The binder covered a largely helical surface of a DUF1857 family protein from Alphaproteobacteria. Alanine, leucine and valine side chains formed a nonpolar patch there, bordered by charged residues, a strand and the target's C-terminal tail.

Target sequence: MYTLSHAIPVNPDGIEPKLTREQVWAGLALKAVDAKPFVDGMTQCDLIERTDTTIKREITFRGAQSQEFITLFEPVKVQFERLDGTGWIDNVISDSESGLVLSFTFGVRFPGITEDTPEETAKGDSMRGAYVGAVAATLAKVREMVANGEL

Starting binder sequence: SKAVEIRKLYAPWVKRLDVLRGLRHGMRRRAIREGKGQGELRRIQARYEQAVRRATEKFLRQVREVLQ

Predicted starting complex, target first:
């Protein structure tokens, strides 16, 4: 399995509006319900089931359909599991010595690639920019929604 | 069918309203912890009402598109 964790500050100098934990959480909860505004290349995000703390959804991302089970640990973590066993994601809102931080941690299996090999590492590293960019894109969308009165 | 498509729009809208209610609750709790007054609580309510209007306007536009 290829794994990666990347974190960015929520409120770097010179960026407005400043976001609270509650606003970032609301954004992550909205993304769990409908990821299309947050994720370029996602053309389907349909809710199958939900409770107050869980969501089962069907997505299509860049033509690949999958089902995800999502658990909401408000106001700290959103956990995603692909139901076919090919991956998981944690979105974590953390306090730190430098202020509020948003972190995404990924585990993914690549079809046709043997786990724990140089081929797996090379494939994952080739996609690193996309994985890292997802954190920033999500936060930018949340900030936009707050600025526009949508949050 | 058009009814099926509208139902697909409805569930996300309801959940978005749930998220916005939770956001208002969290912002109020933070404001109270920080000793903020009624002016801040009124701002929080007004922000919530704006967000609900925007979410509902989006939902209604999507329904109209399905019906056309």
């Amino acid at each position: 399995m290829y794994t990666l964790s990347h974190a960015i500050p929520v409120n770097p100098d010179g960026i407005e509006p400043k976001l609270t934990r509650e606003q970032v959480w609301a954004g992550l909860a909205l993304k769990a319900v409908d990821a299309k505004p947050f994720v370029d290349g996602m053309t389907q995000c349909d809710l199958i089931e939900r409770t107050d703390t869980t969501i089962k959804r069907e997505i299509t991302f860049r033509g690949a359909q999958s089902q995800e089970f999502i658990t909401l640990f408000e106001p700290v973590k959103v956990q995603f599991e692909r139901l076919d066993g090919t991956g998981w994601i944690d979105n974590v809102i953390s306090d730190s010595e430098s202020g509020l931080v948003l972190s995404f941690t990924f585990g993914v299996r690549f079809p046709g690639i043997t786990e724990d090999t140089p081929e797996e590492t090379a494939k994952g590293d080739s996609m690193r920019g996309a994985y890292v960019g997802a954190v920033a894109a999500t936060l930018a969308k949340v900030r936009e929604m707050v600025a526009n009165g949508e949050l | 069918s058009k009814a099926v498509e509208i139902r697909k729009l409805y569930a996300p809208w309801v959940k978005r309203l749930d998220v916005l209610r939770g956001l208002r609750h969290g912002m109020r709790r933070r404001a109270i912890r920080e000793g903020k007054g009624q002016g801040e609580l009124r701002r929080i309510q007004a922000r919530y009402e704006q967000a609900v209007r925007r979410a509902t306007e989006k939902f209604l536009r999507q329904v109209r598109e399905v019906l056309q």

The 68-residue minibinder met this surface with two helices. From the first, Lys15, Arg16, Val19 and Leu23 lay along target residues Glu22 to Val33, Leu20 touched target Leu151, and Arg30 paired with target Glu22. From the second, Arg47, Ala51 and Arg54 engaged the target's C-terminal end. All structures and binding outcomes described here were computed rather than measured. Each design was compared with the baseline, meaning the best design up to that point.

## Design 1: position 19

Mutating binder valine 19 to isoleucine greatly improved predicted binding. Both side chains rested against target Ala26, Ala29 and Leu30, so the partners did not change. The extra carbon of isoleucine probably filled the space over the small alanines more completely. This design became the baseline.

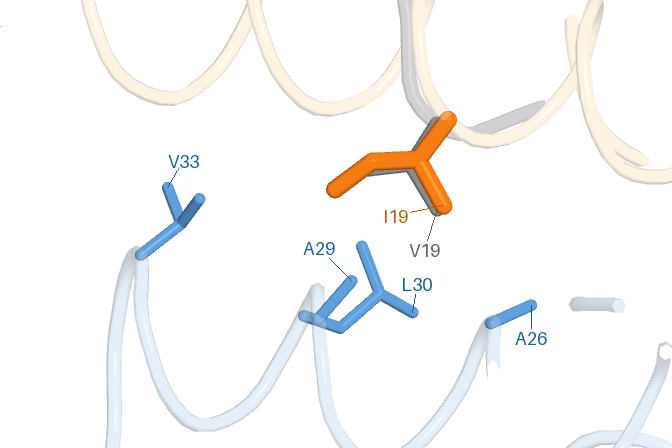
Valine 19 to isoleucine, with the old side chain gray, the new one orange, and target Ala26, Ala29, Leu30 and Val33 blue. In every panel, a dashed line is a polar contact in that particular model; some don't hold up in repeat predictions, and the text doesn't count them.

## Design 2: position 12

Changing proline 12 to lysine was predicted to be strongly deleterious. The proline, in the binder's first helix, had sat against target Leu47, whereas the mutant could not be placed reliably on the target. A long, charged side chain may have been a poor substitute for a compact ring at this nonpolar contact.

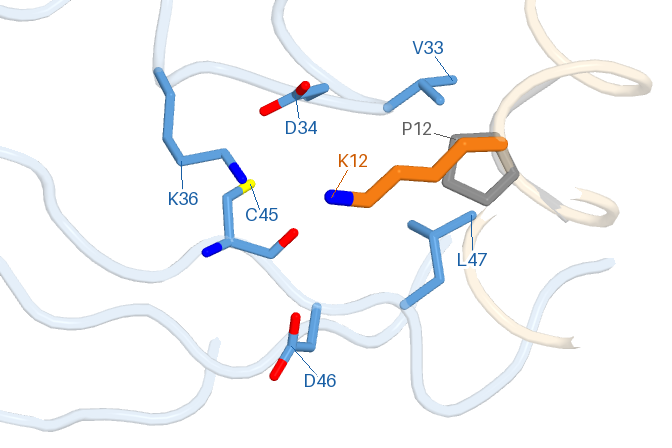
Proline 12 to lysine, overlaid on the baseline pose near target Val33, Asp46 and Leu47.

## Design 3: position 19

Predicted affinity was much lower after mutation of isoleucine 19 to phenylalanine. Isoleucine had fitted against target Ala26, Ala29 and Leu30, but no dependable bound arrangement emerged with the aromatic ring. Together with the valine result, this suggested a space large enough for isoleucine and too shallow for phenylalanine.

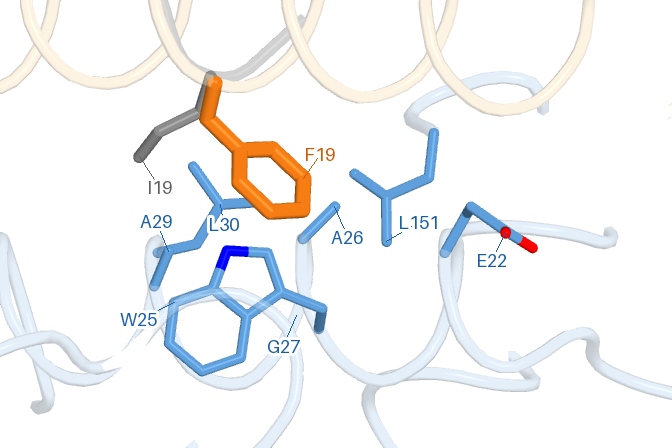
Isoleucine 19 to phenylalanine, overlaid on the baseline pose near target Ala26, Ala29 and Leu30.

## Design 4: position 54

Mutation of arginine 54 to lysine, in the second helix, left predicted binding essentially unchanged. Lysine preserved the hydrogen bond to the backbone of target Asn148 and still touched Glu150, although the salt bridge to that glutamate disappeared. The ion pair apparently contributed little, and arginine was retained.

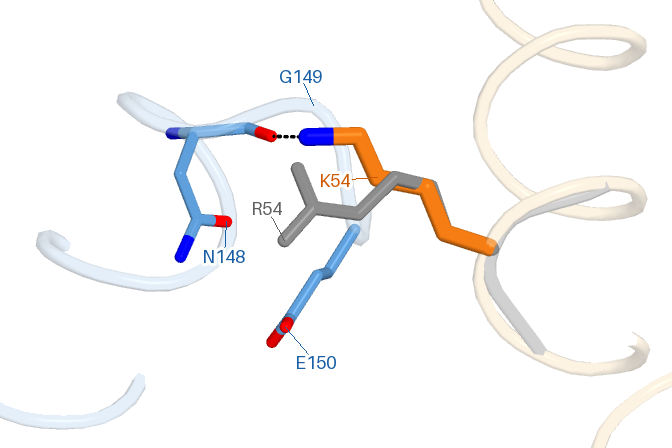
Arginine 54 to lysine beside target Asn148, Gly149 and Glu150.

## Design 5: position 51

Computed binding went down sharply on changing alanine 51 to histidine. Alanine had nestled against target Glu150 and Leu151, while histidine found no stable partner. The binder shifted, separating its Pro12 from target Leu47 and its Leu20 from target Leu151, and breaking the hydrogen bond from its Arg47 to the target's Val146 backbone. The ring probably needed more room than this close approach allowed.

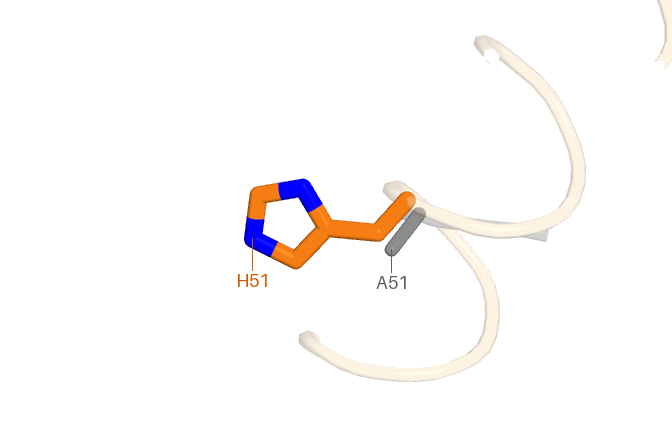
Alanine 51 to histidine, with the old binder overlaid on the new pose and no target residue near enough to draw.

## Design 6: position 11

With the mutation of alanine 11 to tyrosine, the binder was predicted to bind far more weakly. Alanine had only grazed Leu47 and Arg50 on the target strand, and the mutant gave no trustworthy model of the complex. With so little contact to lose, crowding by the large, rigid ring seemed the likelier cause.

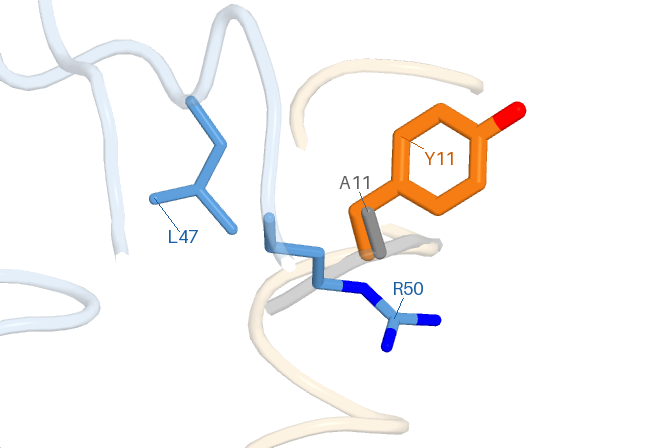
Alanine 11 to tyrosine, overlaid on the baseline pose near target Leu47 and Arg50.

## Design 7: position 58

Changing lysine 58 to aspartate was predicted to be neutral. This second-helix lysine had made marginal contact with target Pro37, and aspartate instead lay near the similarly charged Glu150. Any repulsion appeared small, perhaps because water could screen it at the interface rim. The baseline stayed as it was.

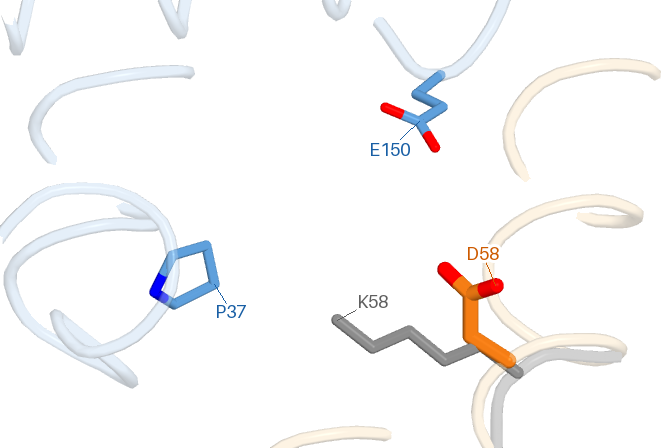
Lysine 58 to aspartate near target Pro37 and Glu150.

## Design 8: position 47

Predicted binding was greatly reduced by mutating arginine 47 to tyrosine. From the second helix, arginine had hydrogen-bonded to the target backbone at Val146 and Leu151. Tyrosine bonded to and leaned on Leu151 but gave up Val146, and binder Ala51 lost its contact with Leu151. A guanidinium group can bridge separate backbone carbonyls, a role that the tyrosine hydroxyl presumably could not fill.

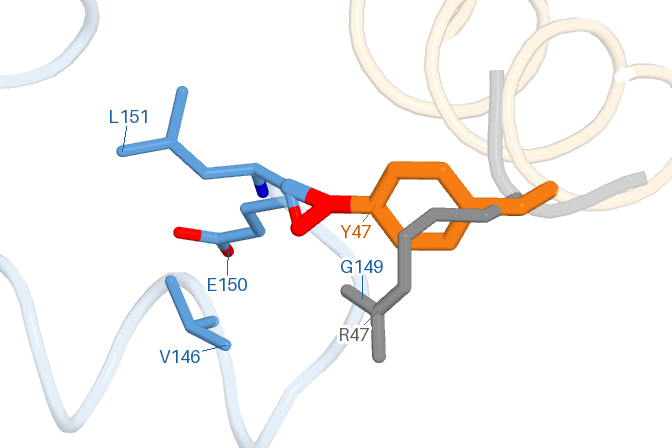
Arginine 47 to tyrosine beside target Val146, Gly149, Glu150 and Leu151.

## Design 9: position 15

Predicted affinity was higher after mutation of lysine 15 to alanine. Alanine kept the contact with target Val33 and also met target Arg50, which now formed a salt bridge with binder Asp18. Removing a long, positive side chain may have let that arginine approach the first helix. This design, carrying both Ala15 and Ile19, became the baseline.

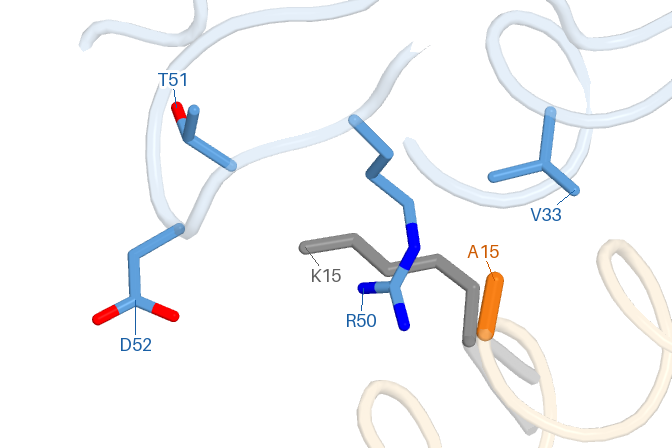
Lysine 15 to alanine near target Val33, Arg50, Thr51 and Asp52.

## Design 10: position 23

Shortening leucine 23 to valine reduced predicted binding. Leucine had spanned target Glu22, Gln23, Ala26 and Leu151, whereas valine reached only Ala26. Binder Arg30 also came away from target Thr20. Valine seemed too short to cover the target's helix and tail together, and leucine was kept.

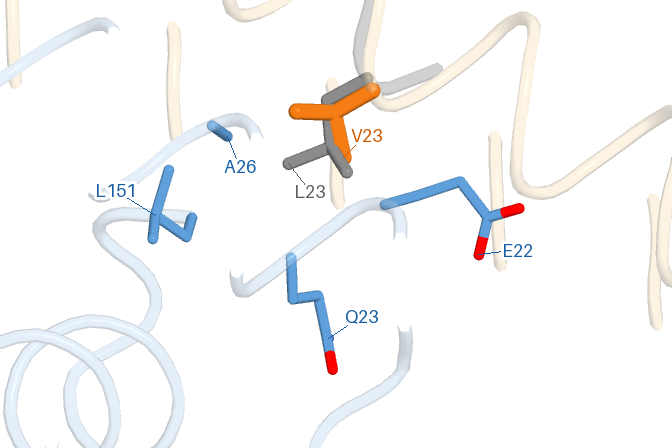
Leucine 23 to valine among target Glu22, Gln23, Ala26 and Leu151.

## Design 11: position 27

Computed binding held steady on mutating methionine 27 to serine. Methionine had merely brushed target Glu22 and Gln23, and serine remained in faint contact with Glu22. The long side chain apparently added little at this edge of the first helix. The mutation was not carried forward.

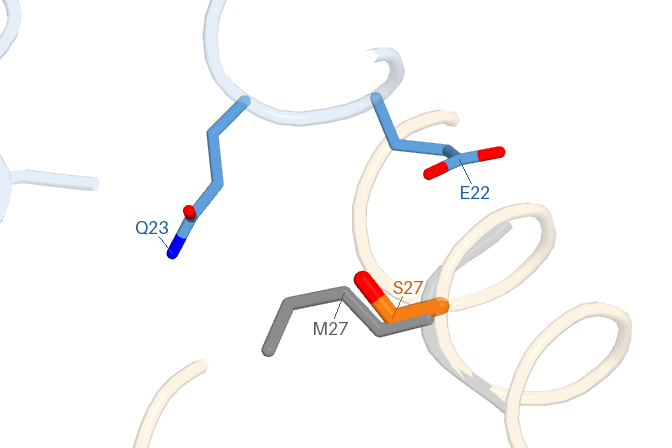
Methionine 27 to serine near target Glu22 and Gln23.

## Design 12: position 58

Mutating lysine 58 to tyrosine made no appreciable difference to predicted affinity. Like lysine, tyrosine only skimmed target Pro37, and it lightly touched Asp34 as well. Elsewhere, binder Ala11 settled against target Leu47, while binder Arg54 left target Gly149. Position 58 thus appeared indifferent to basic, acidic or aromatic character, and lysine remained.

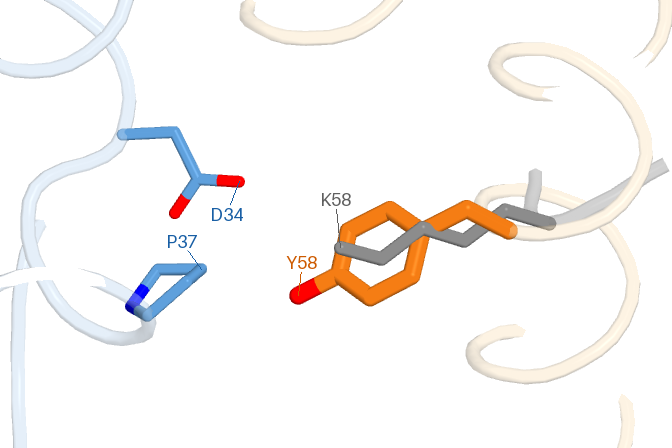
Lysine 58 to tyrosine near target Asp34 and Pro37.

## Design 13: position 18

The mutation of aspartate 18 to glutamine was predicted to be neutral. The salt bridge with target Arg50 gave way to a hydrogen bond with the same residue. An uncharged polar partner therefore seemed sufficient for this arginine, although the baseline kept aspartate.

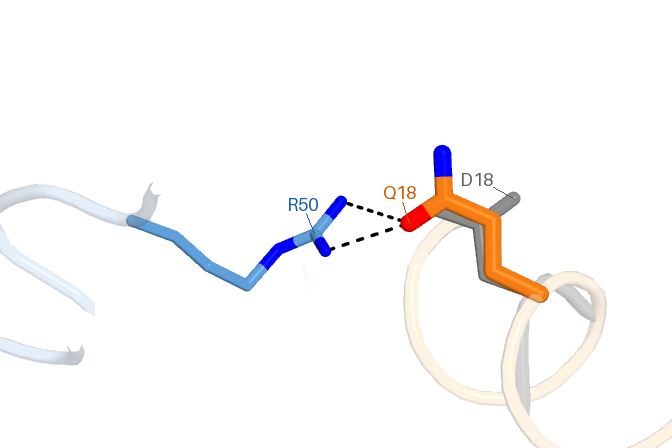
Aspartate 18 to glutamine beside target Arg50.

## Design 14: position 16

Predicted binding was about the same after changing arginine 16 to isoleucine. Either side chain lay against target Leu30, suggesting that arginine served here mainly through its hydrocarbon stem. Binder Lys8, Leu20 and Arg54 lost their packing against target Asp46, Leu151 and Gly149, respectively, without an evident net cost. Isoleucine was not adopted.

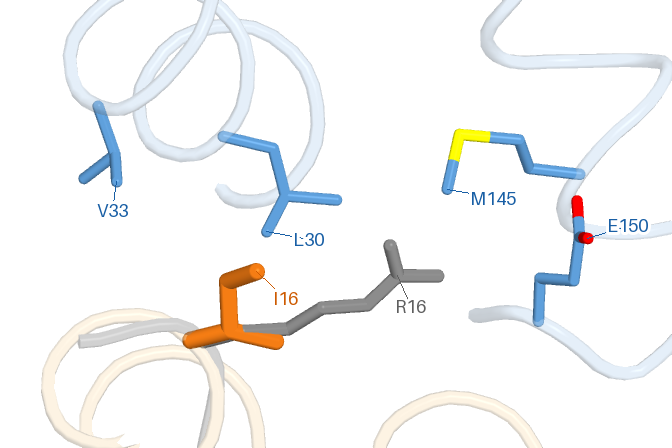
Arginine 16 to isoleucine near target Leu30, Val33, Met145 and Glu150.

## Design 15: position 50

Changing glutamine 50 to tyrosine left computed binding level with the baseline. Both residues reached from the second helix to target Gly149. Binder Arg54 traded its Gly149 contact for a salt bridge with target Glu150, and binder Ala51 parted from target Leu151. These adjustments were either minor or offsetting, and glutamine was retained.

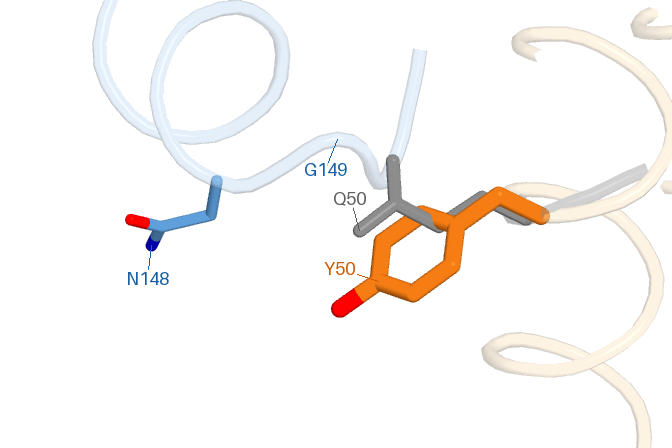
Glutamine 50 to tyrosine beside target Asn148 and Gly149.

## Design 16: position 16

Mutation of arginine 16 to glutamate was predicted to be highly deleterious. Arginine had covered target Leu30, but the mutant could not be positioned with confidence. Because isoleucine had been tolerated, loss of positive charge alone was an unlikely explanation. More plausibly, a carboxylate was unfavorable beside nonpolar Leu30 and the target's nearby Glu150.

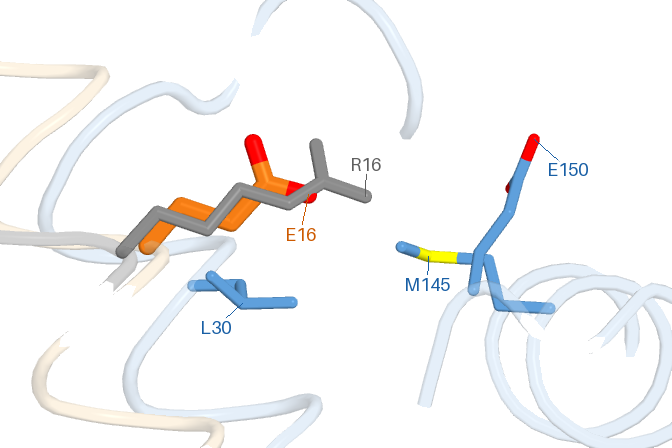
Arginine 16 to glutamate, overlaid on the baseline pose near target Leu30, Met145 and Glu150.

## Design 17: position 54

The mutation of arginine 54 to lysine, now made in the baseline containing Ala15, again left predicted binding unchanged. Lysine no longer rested on target Gly149 or Glu150 but still hydrogen-bonded to the Asn148 backbone. That bond persisted in both backgrounds, whereas the surrounding packing appeared dispensable. Arginine stayed in place.

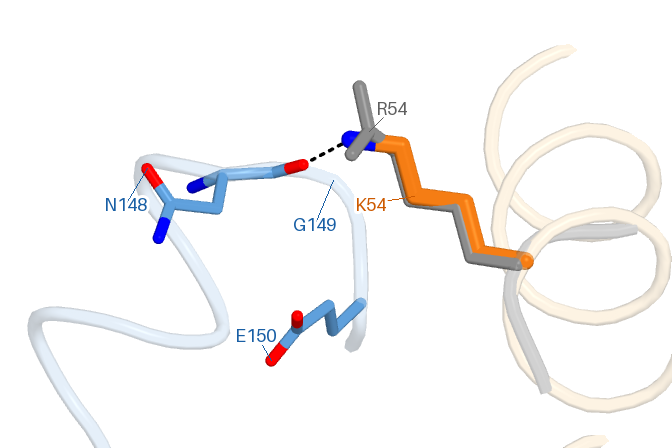
Arginine 54 to lysine near target Asn148, Gly149 and Glu150.

## Design 18: position 11

Enlarging alanine 11 to leucine had little effect on predicted affinity. A glancing contact with target Leu47 became full packing, while binder Arg54 lost touch with target Gly149. Unlike tyrosine, the smaller and more flexible leucine apparently fitted beside the strand, but it brought no net advantage and was not kept.

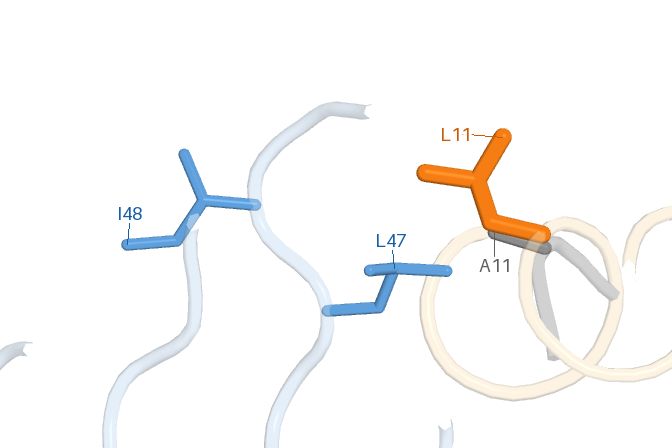
Alanine 11 to leucine beside target Leu47 and Ile48.

## Design 19: position 23

Computed binding went down steeply with the mutation of leucine 23 to tryptophan. Tryptophan still contacted target Glu22, Gln23, Ala26 and Leu151, but the binder moved. Its Leu20 and Ala51 both lost target Leu151, and its Arg30 lost target Thr20. The bulky indole was probably accommodated at the expense of the surrounding fit.

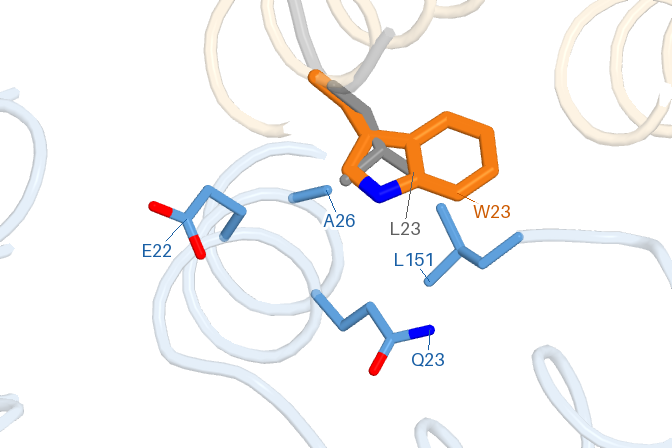
Leucine 23 to tryptophan among target Glu22, Gln23, Ala26 and Leu151.

## Final design and interface preferences

Design 9 was the best overall. It combined valine 19 to isoleucine with lysine 15 to alanine and was predicted to bind far more tightly than the starting binder, in a confidently modelled complex.

Final binder sequence: SKAVEIRKLYAPWVARLDILRGLRHGMRRRAIREGKGQGELRRIQARYEQAVRRATEKFLRQVREVLQ

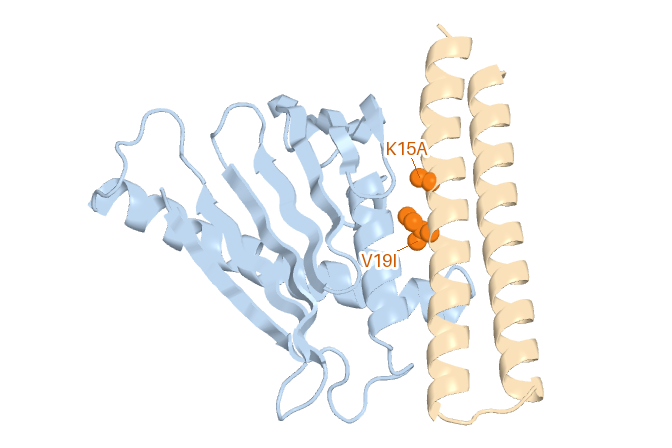
The final complex, with the target pale blue, the binder pale orange and the mutated side chains, Ala15 and Ile19, as orange spheres.

The predictions favored closely sized aliphatic side chains along the binder's first helix. Isoleucine suited position 19, over target Ala26, Ala29 and Leu30, and leucine suited position 23, between the target's helix and Leu151. At both, valine appeared too small and an aromatic residue too large. Toward the target strand, proline was preferred to lysine at binder position 12 and alanine to lysine at 15, while either aspartate or glutamine at 18 could partner target Arg50.

On the second helix, the predictions favored Arg47 for bridging the target backbone at Val146 and Leu151, and a small residue at 51 for close approach to the tail. Binder positions 27, 50, 54 and 58 tolerated the mutations tried. The salt bridges from binder Lys8 and Arg30 to target Asp46 and Glu22 were not directly tested, nor was the packing of binder Leu20. The changes most clearly disfavored were aromatic rings at binder positions 11, 19, 23, 47 and 51, lysine at 12, and glutamate at 16, where arginine or isoleucine could cover target Leu30.